Mutating an antibody Fv against an Acinetobacter LysM protein

A lysine on a loop of the target stands out at this site, because it pairs with a glutamate of the antibody's heavy chain while also resting against the light chain. The target is a LysM peptidoglycan-binding domain-containing protein from Acinetobacter, possibly just one domain of it. Every structure and outcome here comes from computer prediction, and none has been confirmed by experiment.

Target sequence: TLSQAVHNRTAKSSPKAVVAGKNTEKYTVKAGESLNAIASRAGISVRELAEMNALKANANLQRGQNIVIPKTVVEYKVKRGDTLIGLASKYGLETTLLAELNNLTPSTQLRIGDIIKVPNL

Starting Fv: VH: QVQLQQSGAELVKPGASVKLSCKASGYTFTYYYMHWVKQRPGQGLEWIGEILPGNGETNYNQIFEGKATLTVDKSSTTAYLQLSSLTSEDSAVYYCARTGYTILQFLYWGQGTSVTVSS VL: DIVMTQSPSSLTVTAGEKVTMTCKSSQSLFSSEHQENYLTWYQQIPGQPPKLLIYWASNRYSGVPDRFTGSGSGTDFTLTISSVQAEDLAVYYCQNKDDDSATFGVGTKLELK

Here is the predicted structure of the unmutated complex.
Amino acid sequence: TLSQAVHNRTAKSSPKAVVAGKNTEKYTVKAGESLNAIASRAGISVRELAEMNALKANANLQRGQNIVIPKTVVEYKVKRGDTLIGLASKYGLETTLLAELNNLTPSTQLRIGDIIKVPNL
Amino acid sequence: QVQLQQSGAELVKPGASVKLSCKASGYTFTYYYMHWVKQRPGQGLEWIGEILPGNGETNYNQIFEGKATLTVDKSSTTAYLQLSSLTSEDSAVYYCARTGYTILQFLYWGQGTSVTVSS
Amino acid sequence: DIVMTQSPSSLTVTAGEKVTMTCKSSQSLFSSEHQENYLTWYQQIPGQPPKLLIYWASNRYSGVPDRFTGSGSGTDFTLTISSVQAEDLAVYYCQNKDDDSATFGVGTKLELK
Repeated sequence: TLSQAVHNRTAKSSPKAVVAGKNTEKYTVKAGESLNAIASRAGISVRELAEMNALKANANLQRGQNIVIPKTVVEYKVKRGDTLIGLASKYGLETTLLAELNNLTPSTQLRIGDIIKVPNL
Repeated sequence: QVQLQQSGAELVKPGASVKLSCKASGYTFTYYYMHWVKQRPGQGLEWIGEILPGNGETNYNQIFEGKATLTVDKSSTTAYLQLSSLTSEDSAVYYCARTGYTILQFLYWGQGTSVTVSS
Repeated sequence: DIVMTQSPSSLTVTAGEKVTMTCKSSQSLFSSEHQENYLTWYQQIPGQPPKLLIYWASNRYSGVPDRFTGSGSGTDFTLTISSVQAEDLAVYYCQNKDDDSATFGVGTKLELK
């Protein structure tokens, strides 16, 4: 004796929940933060950040509110011939910083197929 | 707002190569994978692969390895699909597509580029 | 590799009728990480690119009419149109997509008498 009258439209819905995808990550808003400040730090326009979150560009954010932001660090699968030095040059950063991002030393030899973190710039 | 504008139809000969383009606007091009999808007449959709413009990383459907090459030009926010060694099986409409921001499925699609391979 | 099998290949119905079409996958599409089934439905009107209709098996995308209902789990999924309208003439594709791959069914063509 199951009734479906109330729940048929969104009975299994979770679209409202903050769900990070392949290109995004969850972010918990800190006290006093604005969309504009978060967008600037993520390297995108406030309009893009608002669209990502189904918000208006002038929306007020509450402390503890969960939103999505773009990932600024992504995974990269090491290919034949890649080195930390070469990848650092490709992404415009010092080899030591790329190594630190990955808990490696600058002299570490990468193996084909290794998953490492690189900036998403 | 997100817009994907594809290049025009191509008529090409067997054995040749073709390079299709997809101009993206309305979002930060380097942050989001661009996908390509093939649709032959009377047949369904086939995912070709994806590229992350920020780092150039690609991931191909195995059946398109050796056939398709994905590249980007970050300065023009344009993604490219190159198809090599064309045969009649490559005659299709080719779409670029992008996922939503939080929806993992293809939300934004280009209008499609028709490729006709004929002798 | 996951195989997606759609049935029937085509349907011819009268406006206002209820339509049901199915999509079966060769492997479970349930993600324990997200507690969702990675099954998507697209609608493709002739001459247009596909449009997202249903994501994660049962969630309607914004603007999709209530007459469209996705259901099912695991390997068996159903798209139901409760009262078909003229604008619903299209091919409907199911898709499995995870972070590394995407696989489409061959489609179900919906026609009106």

Residues are numbered sequentially along each chain. The lysine is target K22, and its neighbors are heavy E50, heavy Y33 and light D99. Nearby, light H34 and W56 pack on target V19. CDR-H1 covers another patch, with heavy T28 and Y32 hydrogen bonding to target E48, on a helix, and heavy T30 lying against target L121. Heavy Y31 hydrogen bonds to the backbone of target A42 and packs on target I44, P70 and N120. Each mutant is compared with the parent, meaning the best design so far.

The double mutant heavy Y31->N with heavy T102->L is strongly disfavored by the calculation. In the parent, Y31 spans several target residues, while T102 in CDR-H3 only grazes target V19 and M52. The mutant has no reliable pose. Asparagine is probably too short to cover what the ring covers, but the two replacements cannot be judged separately.

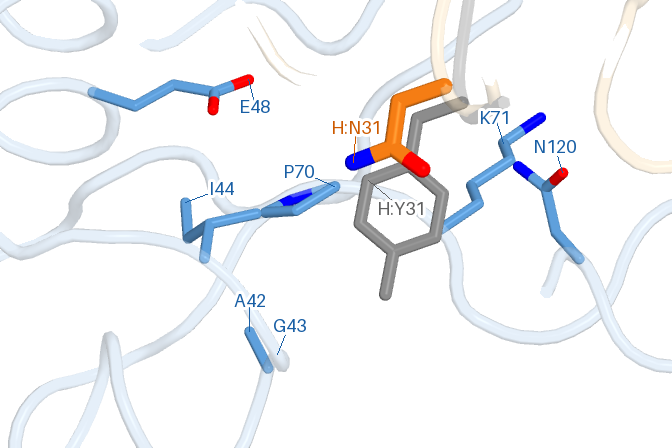
Heavy Y31->N overlaid on the parent's pose near target A42, I44, P70 and N120, with the old side chain gray, the new one orange and target residues blue. Only one of the repeated predictions is pictured each time, with dashes for its possible hydrogen bonds; some don't hold up in repeat predictions, and the text doesn't count them.

Light N59->W, in CDR-L2, is expected to hurt. The asparagine has no consistent contact with the target, and with tryptophan the model cannot place the Fv with confidence. The contacts offer no explanation.

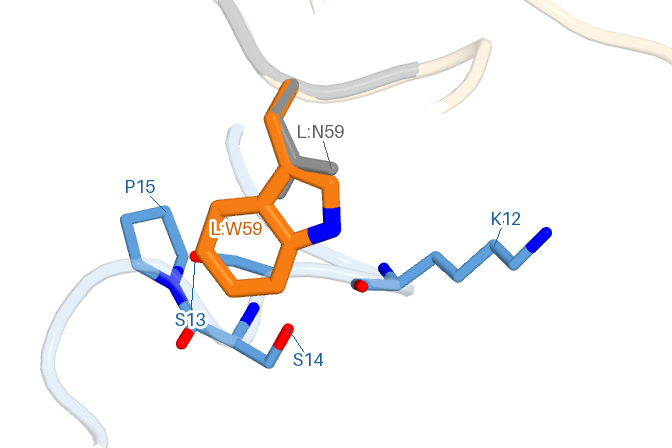
Light N59->W overlaid on the parent's pose, with target K12, S13, S14 and P15.

The calculation favors heavy L52->F, in CDR-H2. Leucine just brushes target N23 and V74, whereas phenylalanine packs on N23. A flat ring plausibly offers the asparagine amide a broader surface than a branched chain does. Heavy T30 also gains hydrogen bonds to target N120, through both backbone and side chain. This mutant becomes the parent.

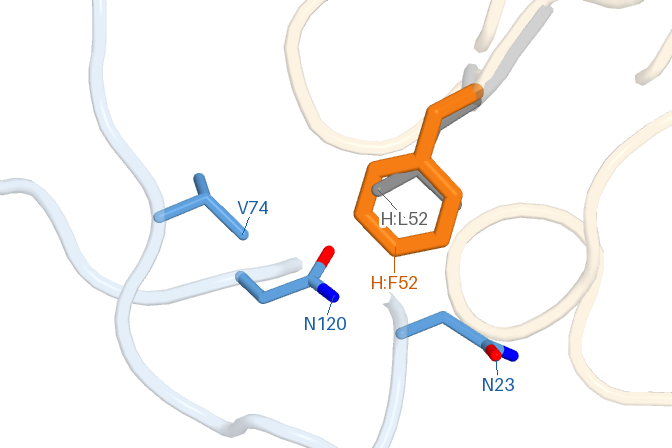
Heavy L52->F with target N23, V74 and N120, the old binder overlaid on the new pose.

Heavy T28->K together with heavy I103->P is expected to hurt badly. In the parent, T28 hydrogen bonds to target E48 through its backbone and its hydroxyl, and I103 in CDR-H3 makes no lasting contact. No dependable pose emerges for the pair, and this mutant alone cannot say which replacement is responsible.

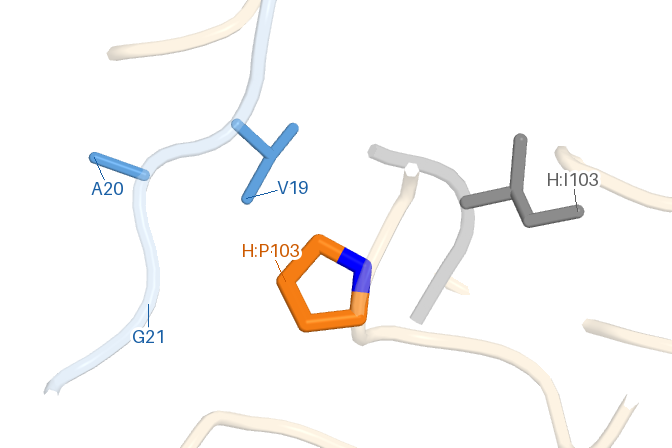
Heavy I103->P, from the double mutant, overlaid on the parent's pose near target V19, A20 and G21.

On its own, heavy T28->K is also heavily disfavored, and its pose is uncertain. A lysine near target E48 might seem a good match of charges. In this parent's pose, however, the glutamate appears to rely on a short hydrogen-bonding side chain, which a long, flexible lysine would imitate poorly.

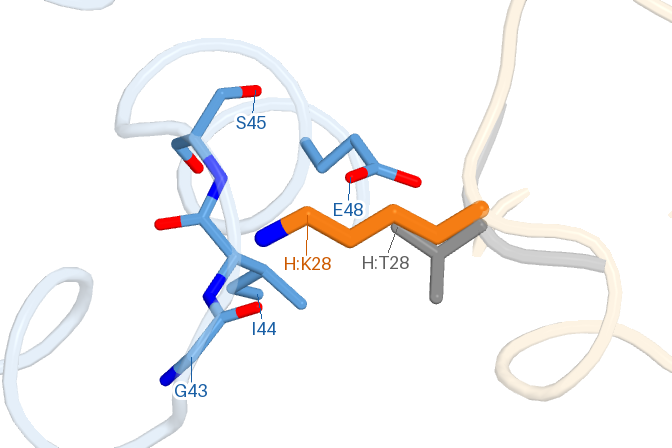
Heavy T28->K overlaid on the parent's pose, with target G43, I44, S45 and E48.

For heavy I103->P alone, the calculation is again strongly unfavorable and settles on no clear pose. The isoleucine has no stable target contact to lose. Proline restricts the backbone and removes its amide hydrogen, so it may give CDR-H3 a shape that does not suit this parent.

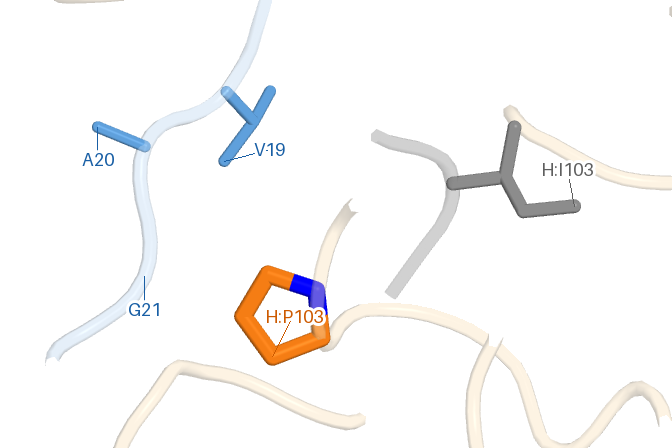
Heavy I103->P overlaid on the parent's pose, with target V19, A20 and G21.

Heavy Y33->D, in CDR-H1, is expected to hurt a great deal. The tyrosine packs on target K22 and N23, and the aspartate mutant cannot be positioned reliably. Although aspartate is opposite in charge to K22, heavy E50 already supplies that pairing. The lysine's hydrocarbon stem probably gains more from a ring beside it than its tip would from another acid.

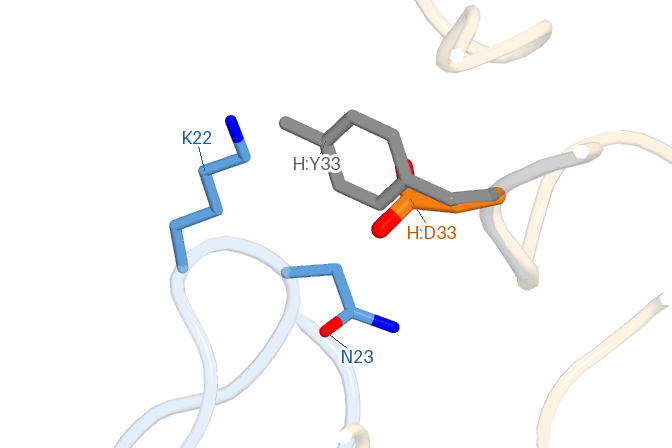
Heavy Y33->D overlaid on the parent's pose, with target K22 and N23.

The calculation strongly disfavors heavy N55->D, in CDR-H2. The asparagine packs on target V74 and hydrogen bonds to the backbone of target E75, both in a strand. With aspartate the predicted complex is uncertain. The shape hardly changes, so the likely causes are the loss of the amide donor and a new negative charge beside a glutamate.

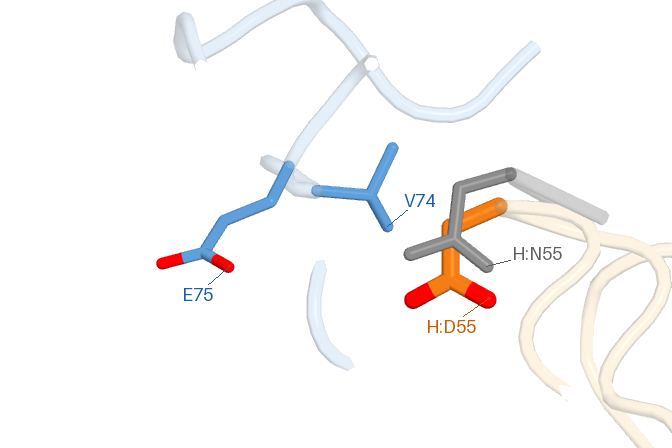
Heavy N55->D overlaid on the parent's pose, with target V74 and E75.

Heavy Y32->L, in CDR-H1, is expected to help. In the parent the tyrosine hydrogen bonds to target E48 and packs on target M52. The leucine packs on target N23 instead, and the pose shifts. In CDR-H3, heavy T99 and the backbone of heavy G100 now hydrogen bond to N23, and heavy Y101 packs on target P70. Meanwhile heavy T28 lets go of E48, and the backbone of heavy Y31 loses its bond to N23. The benefit seems to come from reseating the Fv so that CDR-H3 does more. This replacement is kept, giving a new parent.

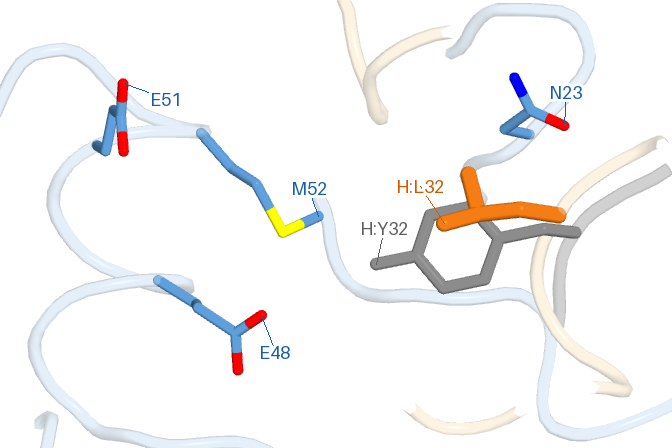
Heavy Y32->L with target N23, E48, E51 and M52.

Heavy T28->K with heavy I103->P, now made on the parent carrying F52 and L32, is favored by the calculation. Here T28 only skims target G43, and I103 still has no regular contact. In the mutant, K28 lightly touches target N120 and L121, and P103 lightly touches target V19 and G21. The pose shifts again, bringing heavy T102 and L104 onto V19 and light D99 onto G21.

The same pair is very costly on the earlier parent. A reasonable inference is that T28, once released from target E48, has little left to lose, and that a proline-constrained loop suits the reseated Fv. Neither replacement is tested alone on this background, so the credit belongs to the pair. Both are carried into the new parent.

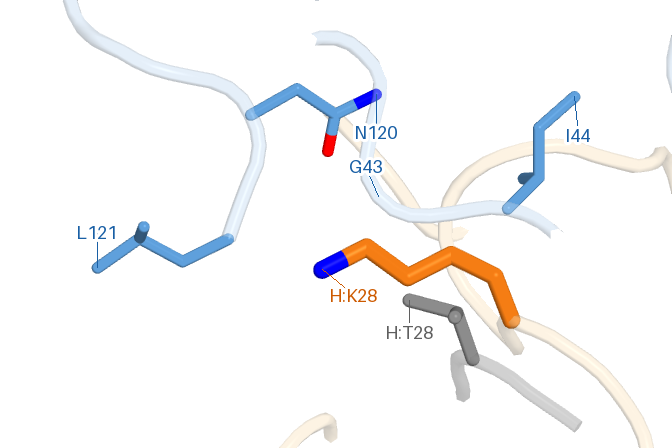
Heavy T28->K with target G43, I44, N120 and L121.

Heavy Y31->I is disfavored. The tyrosine hydrogen bonds to the backbone of target A42 and packs on A42, I44, P70 and N120. In a shifted pose, isoleucine keeps the packing on P70 and makes a backbone hydrogen bond to target N23, but gives up the rest. Hydrophobicity alone appears insufficient here without the ring's reach and its hydroxyl.

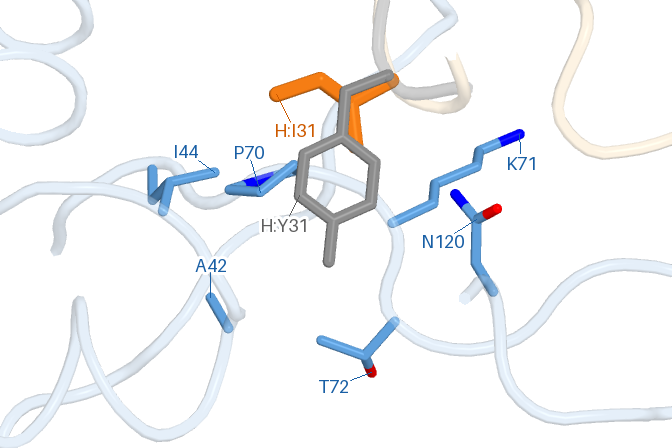
Heavy Y31->I with target A42, I44, P70, K71, T72 and N120.

Combining heavy K28->L and heavy T30->R is expected to hurt severely. K28 has only glancing contact with target N120 and L121, whereas T30 hydrogen bonds to N120 and packs on L121. The mutant yields no trustworthy pose. Replacing the compact threonine with a long arginine is the more obvious suspect, though nothing isolates it.

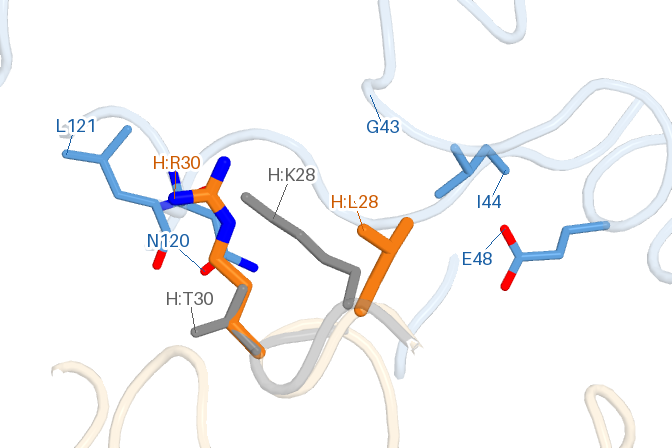
Heavy T30->R and K28->L overlaid on the parent's pose, with target G43, I44, E48, N120 and L121.

Heavy Y31->M with heavy T102->R is sharply disfavored by the calculation, and the placement of the Fv becomes doubtful. Methionine lacks the ring and hydroxyl that Y31 uses around target A42. Arginine puts a charge where T102 packs on the nonpolar target V19. Either could account for the loss.

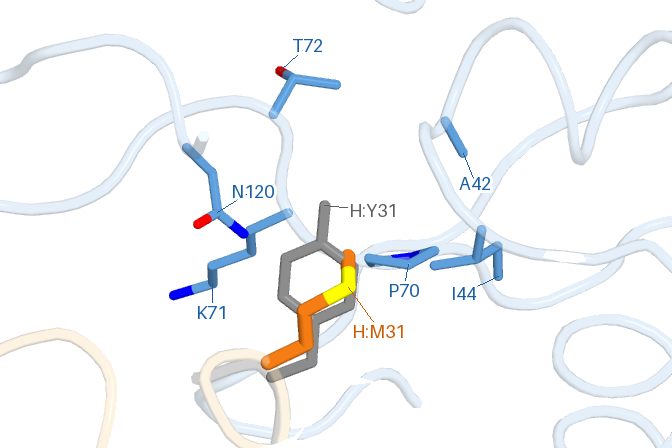
Heavy Y31->M with target A42, I44, P70, K71, T72 and N120.

Light Q35->N, in CDR-L1, is expected to make little difference. Glutamine has no persistent target contact, and the shorter asparagine merely brushes target K16. That is consistent with a conservative replacement at the edge of the interface, and the parent stays unchanged.

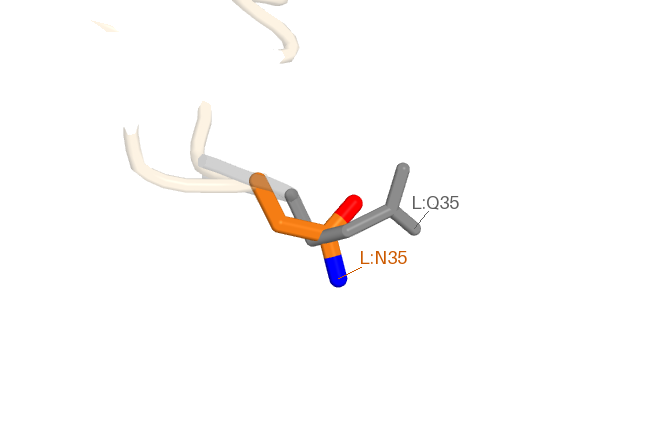
Light Q35->N, the old binder overlaid on the new pose, with no target residue close enough to draw.

The best design overall carries heavy T28->K, Y32->L, L52->F and I103->P, with the original light chain. The calculation strongly favors it over the start, although its predicted interface is only moderately confident.

Final Fv: VH: QVQLQQSGAELVKPGASVKLSCKASGYKFTYLYMHWVKQRPGQGLEWIGEIFPGNGETNYNQIFEGKATLTVDKSSTTAYLQLSSLTSEDSAVYYCARTGYTPLQFLYWGQGTSVTVSS VL: DIVMTQSPSSLTVTAGEKVTMTCKSSQSLFSSEHQENYLTWYQQIPGQPPKLLIYWASNRYSGVPDRFTGSGSGTDFTLTISSVQAEDLAVYYCQNKDDDSATFGVGTKLELK

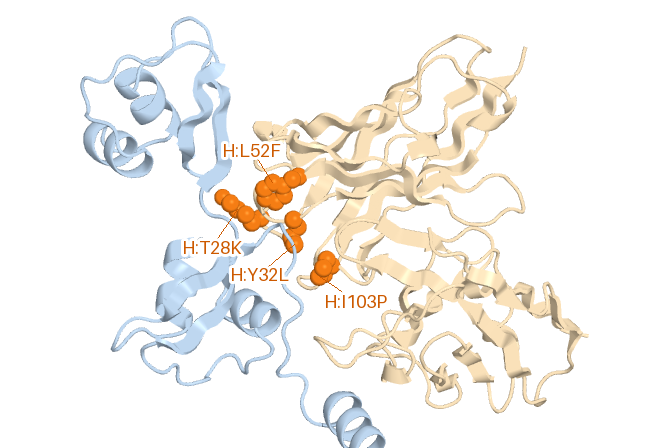
The whole final complex, with the target pale blue, the binder pale orange and side chains that differ from the start as orange spheres.

The predictions favor a binder that surrounds target K22 with both charge and packing. Heavy E50 and light D100 form salt bridges to it, light D99 adds packing and hydrogen bonds, and heavy Y33 lays a ring against it. Target N23 is well served by aromatics at heavy 33 and 52. The patch of target A42, I44, P70 and N120 prefers tyrosine at heavy 31, next to a small hydroxyl-bearing residue at heavy 30 for N120 and L121, and the target V74 strand prefers a neutral amide to an acid at heavy 55. In the final model, heavy Y101 engages target E48 and M52, while heavy T102, heavy L104 and light H34 pack on target V19.

The calculations argue against aspartate at heavy 33 or 55, against removing the ring at heavy 31, and against tryptophan at light 59. They favor leucine over tyrosine at heavy 32, and favor lysine at heavy 28 with proline at heavy 103 only on the parent that has this leucine. A replacement disfavored in one pose can therefore be worth another look once the pose has moved.